# Editing a nanobody against ribonuclease VapC

The surface covered by this nanobody lay across helices and neighboring loops of ribonuclease VapC from Eubacteriales. It mixed hydrophobic side chains with polar and charged ones, several of them acidic.

Target sequence: MRSNGFLLDTTLLIDFLRGREEAVAMLNGLVEEGPLACCPVTVAELFSGAGPDELHRIEELFDALVYHPIDYRTARRAGLYRRDYQRKGITLSISDTLIAAVAVENSLTFLTKNVRHFPMPELAVIEYS

Starting nanobody: EVQLVESGGGLVQPGGSLRLSCAASGFNDQGQYYIGWVRRAPGKGEELVARILLGNGKTYYADSVKGRFTISADISKNTAYLQMNSLRVEDTAVYYCARSNVLYRSVEDIDIWGQGTLVTVSS

Backbone model:
């Protein structure tokens, strides 16, 4: 196994919290295959969109996920991603480069609907619909 | 194949203590599952009493039992424990050991149930 688990994007987590059947089924399947993980970008995004009735559930969800912080090495990689791809004519957001860097530095497989935002060949990405 | 076997129920007077055990077979903890207890009192629905996340030991307690009940786990024995102190008549119920993955939202998400052990609190 080349992955230490699955890094989950914000949309998947929102859909799960809202009870969307496809997201619930997908996450229930993934949890049997390996640890589910999150990073600071996703944490900030979920809380930024939270209603008051959702805060407790969001806290419980993140307590159960493996949290991968952004250290200097990870932030440096994200910055270099943005720089190197911009030199190729591809503008990546700082948020997406941070997520990619977390996944690469921790050998996580990243799940997203927006595969085209994550062109790094060393990043393991699974597109979901 | 995972099975949960509860023990430790019985009759106790108000103010007394009991310790429930839940022995699990057929799994090694990967940090992806909660073990906990759900109780069903006569004429009432199911209440999640306590749960513990096996990978990091984080716990949850229903407000009705906070400060009186303590959940713990011994991963080397594949066993979870519920220490119930200062028992009250309203704690009378059948207590089911339960497992769910980390994505628990409600009792509907519990995937493995034990057979239940009766706790009776009366004079």
């Amino acid at each position: 196994m080349r992955s230490n688990g699955f890094l989950l994007d914000t949309t998947l987590l929102i859909d799960f919290l809202r009870g969307r059947e496809e997201a619930v089924a997908m996450l229930n399947g993934l949890v049997e295959e390996g640890p589910l993980a999150c990073c600071p970008v996703t944490v900030a995004e979920l809380f930024s969109g939270a209603g008051p009735d959702e805060l407790h559930r969001i806290e419980e969800l993140f307590d159960a996920l493996v949290y991968h912080p952004i250290d200097y090495r990870t932030a440096r990689r994200a910055g270099l991603y943005r720089r190197d791809y911009q030199r190729k004519g591809i503008t990546l957001s700082i948020s997406d480069t941070l997520i990619a860097a977390v996944a690469v530095e921790n050998s996580l497989t990243f799940l997203t609907k927006n595969v085209r935002h994550f062109p790094m060949p060393e990043l393991a990405v699974i597109e979901y619909s | 194949e995972v099975q949960l076997v509860e023990s430790g129920g019985g009759l106790v007077q108000p103010g007394g203590s009991l310790r429930l055990s839940c022995a699990a077979s057929g799994f090694n903890d990967q940090g992806q599952y909660y073990i906990g207890w759900v109780r069903r009192a006569p004429g009432k629905g199911e209440e999640l009493v306590a749960r513990i996340l096996l990978g990091n030991g984080k716990t949850y307690y229903a407000d009705s039992v906070k400060g009186r009940f303590t959940i713990s786990a011994d991963i080397s024995k594949n066993t979870a424990y519920l220490q119930m102190n200062s028992l009250r008549v309203e704690d009378t119920a059948v207590y089911y050991c339960a497992r769910s993955n980390v994505l628990y939202r409600s009792v509907e998400d519990i995937d493995i149930w034990g057979q239940g052990t009766l706790v009776t609190v009366s004079s």

All structures and effects on binding here were a computational model's informed guesses, not measurements. Each mutant was made from the running best, initially the starting nanobody, which could not be placed reliably on VapC. The edits fell in the nanobody's binding loops, CDR1, CDR2 and CDR3.

1. For the p.Gln32Arg/p.Tyr33Phe/p.Tyr34Asp mutant, predicted binding was worse. These CDR1 edits added two charges, but neither design had a trustworthy pose to explain the result.

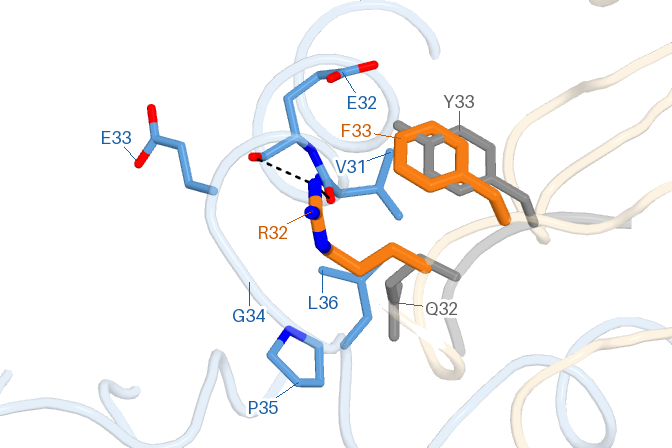
Edits p.Gln32Arg/p.Tyr33Phe with target Val31 through Leu36, showing old side chains in gray, new ones in orange and target residues in blue. Throughout, dashed lines are the polar contacts of just the one model drawn; the text follows the consensus of the predictions, so the two can differ.

2. The p.Gln32Phe/p.Arg51Ile/p.Leu103Val mutant was predicted to bind less strongly than the running best. Each loop carried an edit, and with the pose still uncertain, none could be singled out.

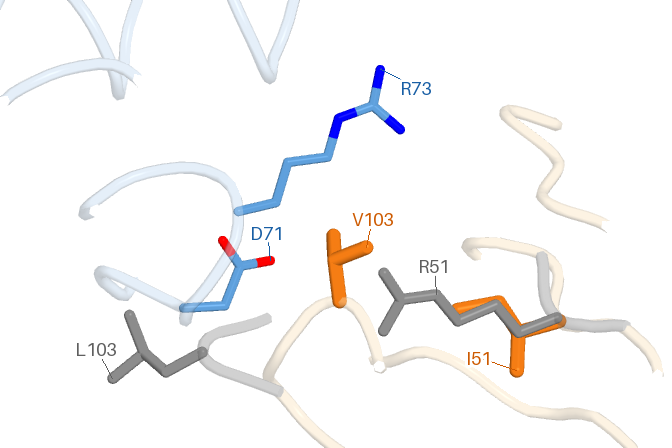
Edits p.Arg51Ile/p.Leu103Val with target Asp71 and Arg73, the old binder overlaid on the new pose.

3. Mutant p.Arg105Glu had diminished predicted binding. It reversed a CDR3 charge, again without yielding dependable contacts.

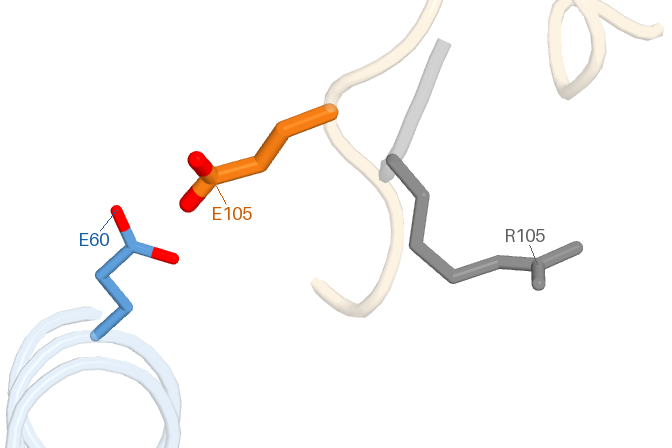
Edit p.Arg105Glu with target Glu60, the old binder overlaid on the new pose.

4. With p.Gly55Phe, binding was expected to improve, and this mutant became the running best. A credible pose emerged, with the new CDR2 ring resting against target Ala64 and Val66. Phenylalanine probably supplied a hydrophobic anchor where glycine had no side chain to offer.

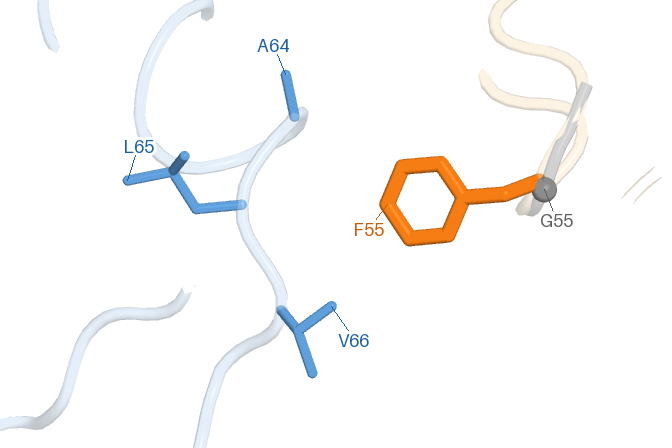
Edit p.Gly55Phe with target Ala64, Leu65 and Val66.

5. For p.Leu53Ile/p.Ser100Gly/p.Ser106Gly, modelled binding was about the same, and the edits were dropped. In CDR2, Leu53 had rested on target Ala64, while Ile53 only grazed target Asp63 and Ala64. Neither CDR3 position made steady contact before or after. The pose shifted, gaining packing but losing binder Gln32's hydrogen bonds and binder Arg51's salt bridge to target Glu60, changes that may have cancelled out.

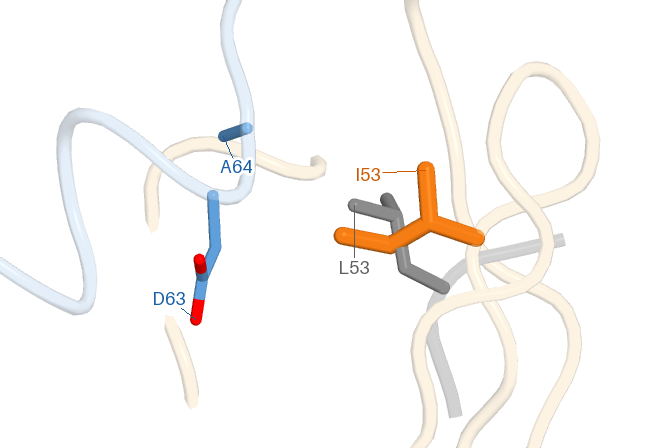
Edit p.Leu53Ile with target Asp63 and Ala64.

6. The p.Arg51Thr mutant was predicted to bind far less strongly than the running best. Arg51 in CDR2 had paired with target Glu60, and threonine left no reliable pose. Since mutant 5 had tolerated losing that bridge, the long arginine may also have supported the loops.

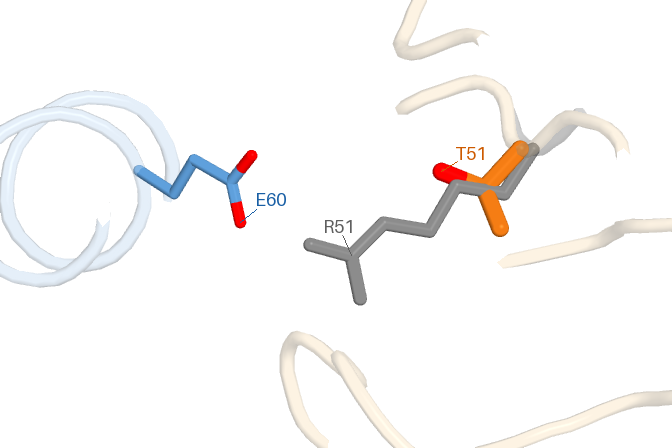
Edit p.Arg51Thr with target Glu60, the mutant overlaid on the earlier pose.

7. Mutant p.Tyr34Trp/p.Leu53Ile/p.Arg105Tyr had enhanced predicted binding and was carried forward. Binder Arg105 had lain against target Phe16 and Val24, whereas Tyr105, in a shifted pose, met target Glu60. Binder Trp34 lost tyrosine's faint contacts, Ile53 merely brushed target Asp63, and Arg51 lost its salt bridge. In CDR1, Gln32 traded its earlier hydrogen bonds for a backbone bond and packing with target Val31, and Tyr33 settled against target Glu32. No single edit could be credited.

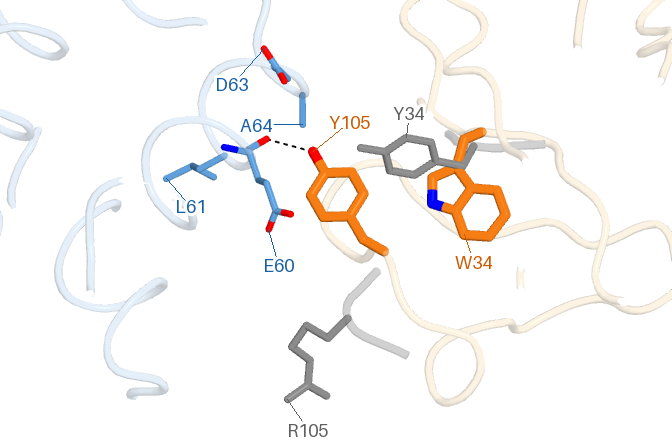
Edits p.Tyr34Trp/p.Arg105Tyr with target Glu60, Leu61, Asp63 and Ala64, the old binder overlaid on the new pose.

8. With p.Tyr33Ile, binding was expected to be severely compromised. Binder Tyr33 had hydrogen-bonded to target Glu32 and leaned against it, but the mutant could not be placed reliably. Isoleucine lacked both the hydroxyl and the flat ring, which may also have helped shape CDR1.

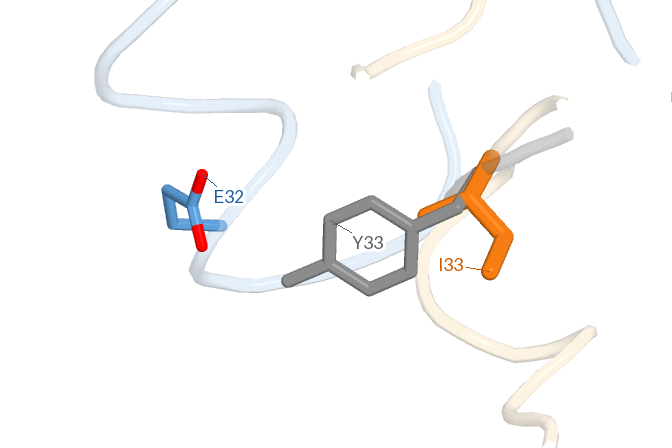
Edit p.Tyr33Ile with target Glu32.

9. For p.Asp29Phe/p.Tyr104Gly/p.Ile110Val, computed binding was better, giving a new running best. Binder positions 29 in CDR1 and 110 in CDR3 made no lasting contact before or after, and Gly104 gave up tyrosine's hydrogen bond and packing with target Asn28. Binder Tyr60 gained contact with target Glu60, while Tyr33 released target Glu32. These contacts did not readily explain the gain.

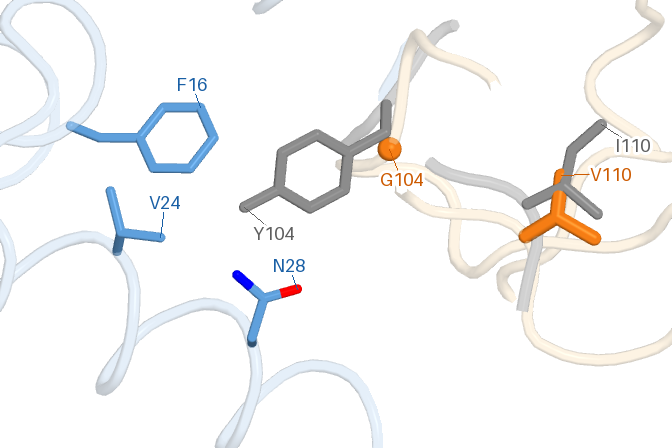
Edits p.Tyr104Gly/p.Ile110Val with target Phe16, Val24 and Asn28.

10. The p.Phe55Pro/p.Asn101Gly/p.Tyr105Glu mutant was predicted to bind far less strongly than the running best. No dependable pose remained. The edits removed the ring on target Ala64 and Val66 and the amide bonded to target Asn28, and replaced a tyrosine, by then against target Arg57, with an acid. Any of these could have contributed.

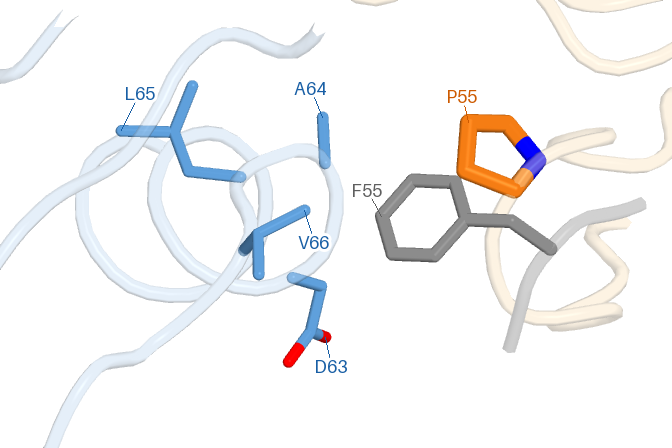
Edit p.Phe55Pro with target Asp63 through Val66.

11. Mutant p.Gln32Tyr/p.Val102Met/p.Tyr105Glu had greatly diminished predicted binding. In a shifted pose, the larger binder Tyr32 and Met102 spread over more of the target, both reaching its Phe16, while position 105 moved from target Arg57 to His56. CDR2 lost contacts with target Asp63 and Val66, so the new packing may have come at the cost of a better arrangement.

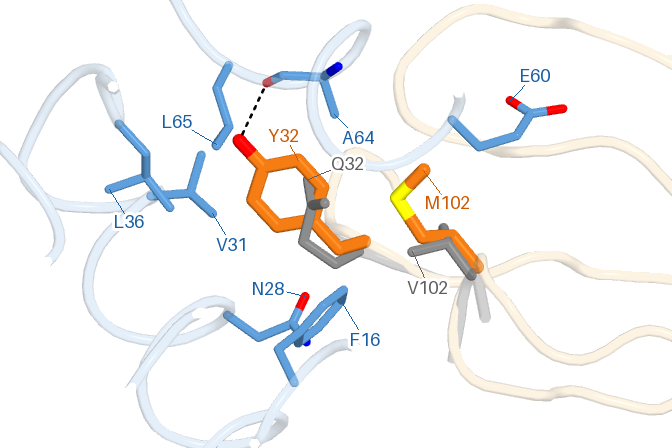
Edits p.Gln32Tyr/p.Val102Met with target residues including Phe16, Val31, Glu60 and Ala64, the old binder overlaid on the new pose.

12. With p.Phe55Tyr, binding was expected to suffer. Tyrosine stayed against target Val66 and hydrogen-bonded to the target backbone at Ala64 and Leu65, but no longer packed against Ala64. Binder Ile53 and Leu103 also lost contacts. Accommodating the polar hydroxyl apparently cost more than its bonds returned.

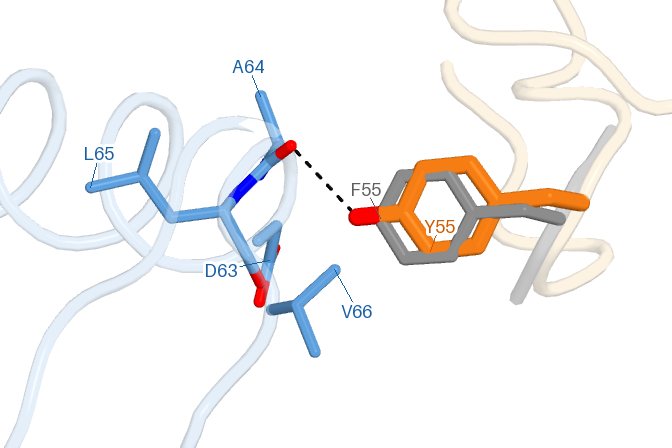
Edit p.Phe55Tyr with target Asp63 through Val66.

13. For p.Ile53Lys, modelled binding was worse. Lysine formed a salt bridge with target Asp63, where isoleucine had simply packed. However, binder Tyr60, Asn101 and Val102 lost their packing with target Glu60, Val31 and Ala64, respectively, which probably outweighed the new charge pair.

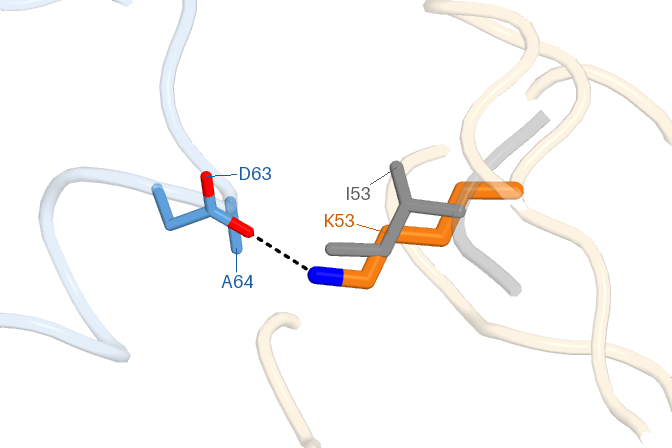
Edit p.Ile53Lys with target Asp63 and Ala64.

14. The p.Arg51Gly mutant was predicted to bind far less strongly than the running best. Binder Arg51 had only skimmed target Glu60, and glycine made no steady contact. Binder Ile53 and Tyr60 also came away from target Asp63 and Glu60, again suggesting that arginine held its neighbors in position.

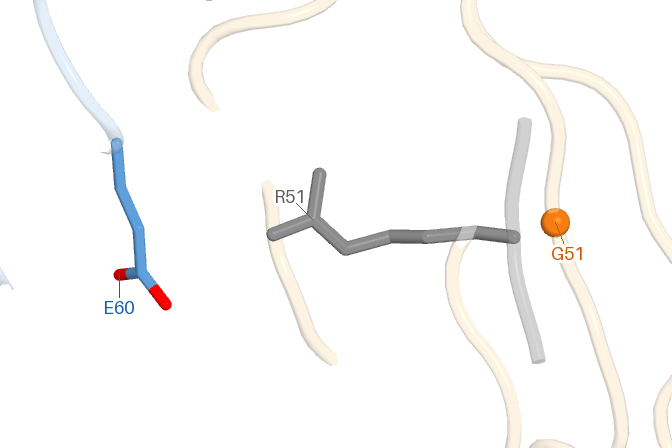
Edit p.Arg51Gly with target Glu60.

15. Mutant p.Phe55Val/p.Lys58Ser/p.Val102Leu had sharply diminished predicted binding. Binder Phe55 had covered target Ala64 and Val66, Lys58 had touched target Asp63, and Val102 had met target Ala64. Shortening the first two and enlarging the third left no credible pose, and their effects could not be separated.

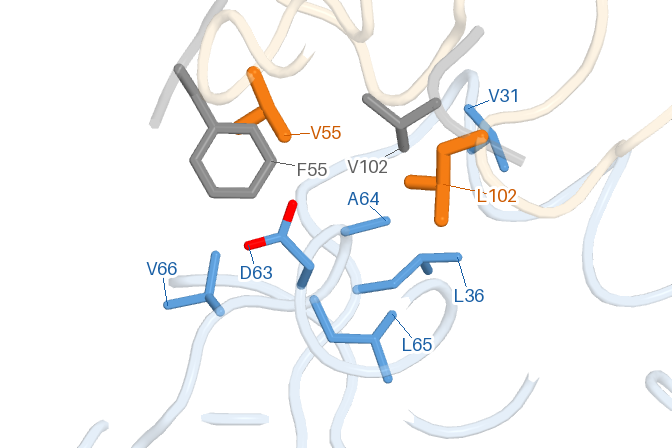
Edits p.Phe55Val/p.Val102Leu with target Val31, Leu36 and Asp63 through Val66.

16. With p.Tyr105Arg, binding was expected to improve, and this return to the starting residue was kept. Like tyrosine, arginine lay against target Arg57, but it added a salt bridge to target Glu60. That attraction presumably outweighed the repulsion between the two arginines.

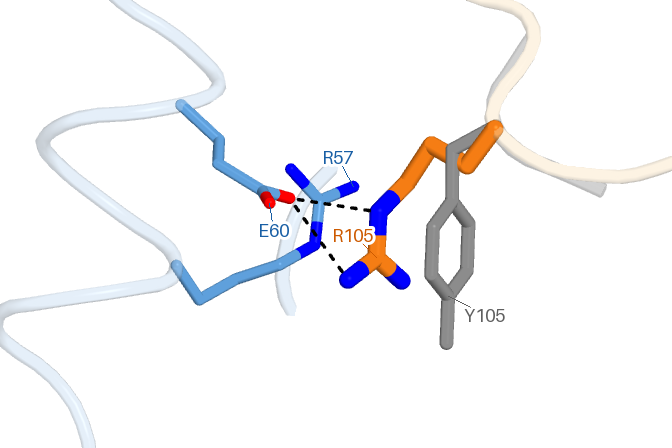
Edit p.Tyr105Arg with target Arg57 and Glu60.

Mutant 16 was the best design overall, with a confidently modelled interface and far better predicted binding than the start. It carried p.Asp29Phe/p.Tyr34Trp/p.Leu53Ile/p.Gly55Phe/p.Tyr104Gly/p.Ile110Val.

Final nanobody: EVQLVESGGGLVQPGGSLRLSCAASGFNFQGQYWIGWVRRAPGKGEELVARIILFNGKTYYADSVKGRFTISADISKNTAYLQMNSLRVEDTAVYYCARSNVLGRSVEDVDIWGQGTLVTVSS

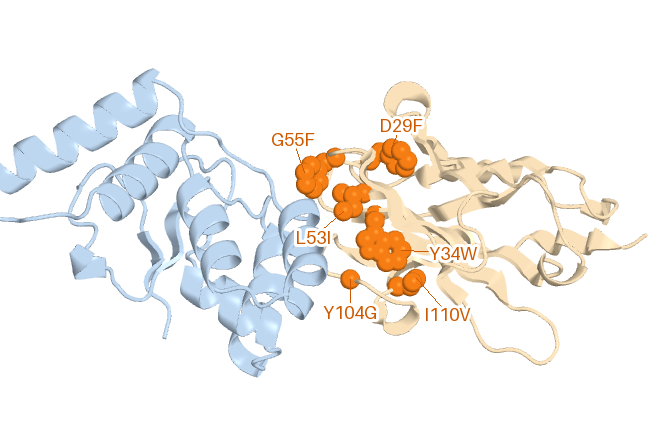
The final complex, with the target pale blue, the binder pale orange and side chains that differ from the start as orange spheres.

The predictions favored hydrophobic packing bordered by partners for the target's acids. The clearest preference was for phenylalanine at binder position 55, against target Ala64, Leu65 and Val66. Binder Val102 also covered Ala64, while Leu103 met target Phe16, Leu27, Asn28, Val31 and Leu36. Binder Gln32 rested on target Val31 and Pro35, and Asn101 hydrogen-bonded to target Asn28, though these four positions were never edited alone. On the acidic side, binder Arg105 and Lys58 formed salt bridges with target Glu60 and Asp63, respectively, supported by packing from binder Ile53 and hydrogen bonds from Asn56 and Tyr60.

The predictions also favored keeping binder Arg51 and Tyr33, despite little direct contact in the end. They argued against a hydroxyl or a missing ring at binder position 55, lysine at 53 and glutamate at 105. More generally, an added hydrogen bond or salt bridge tended not to pay when nearby packing was lost with it.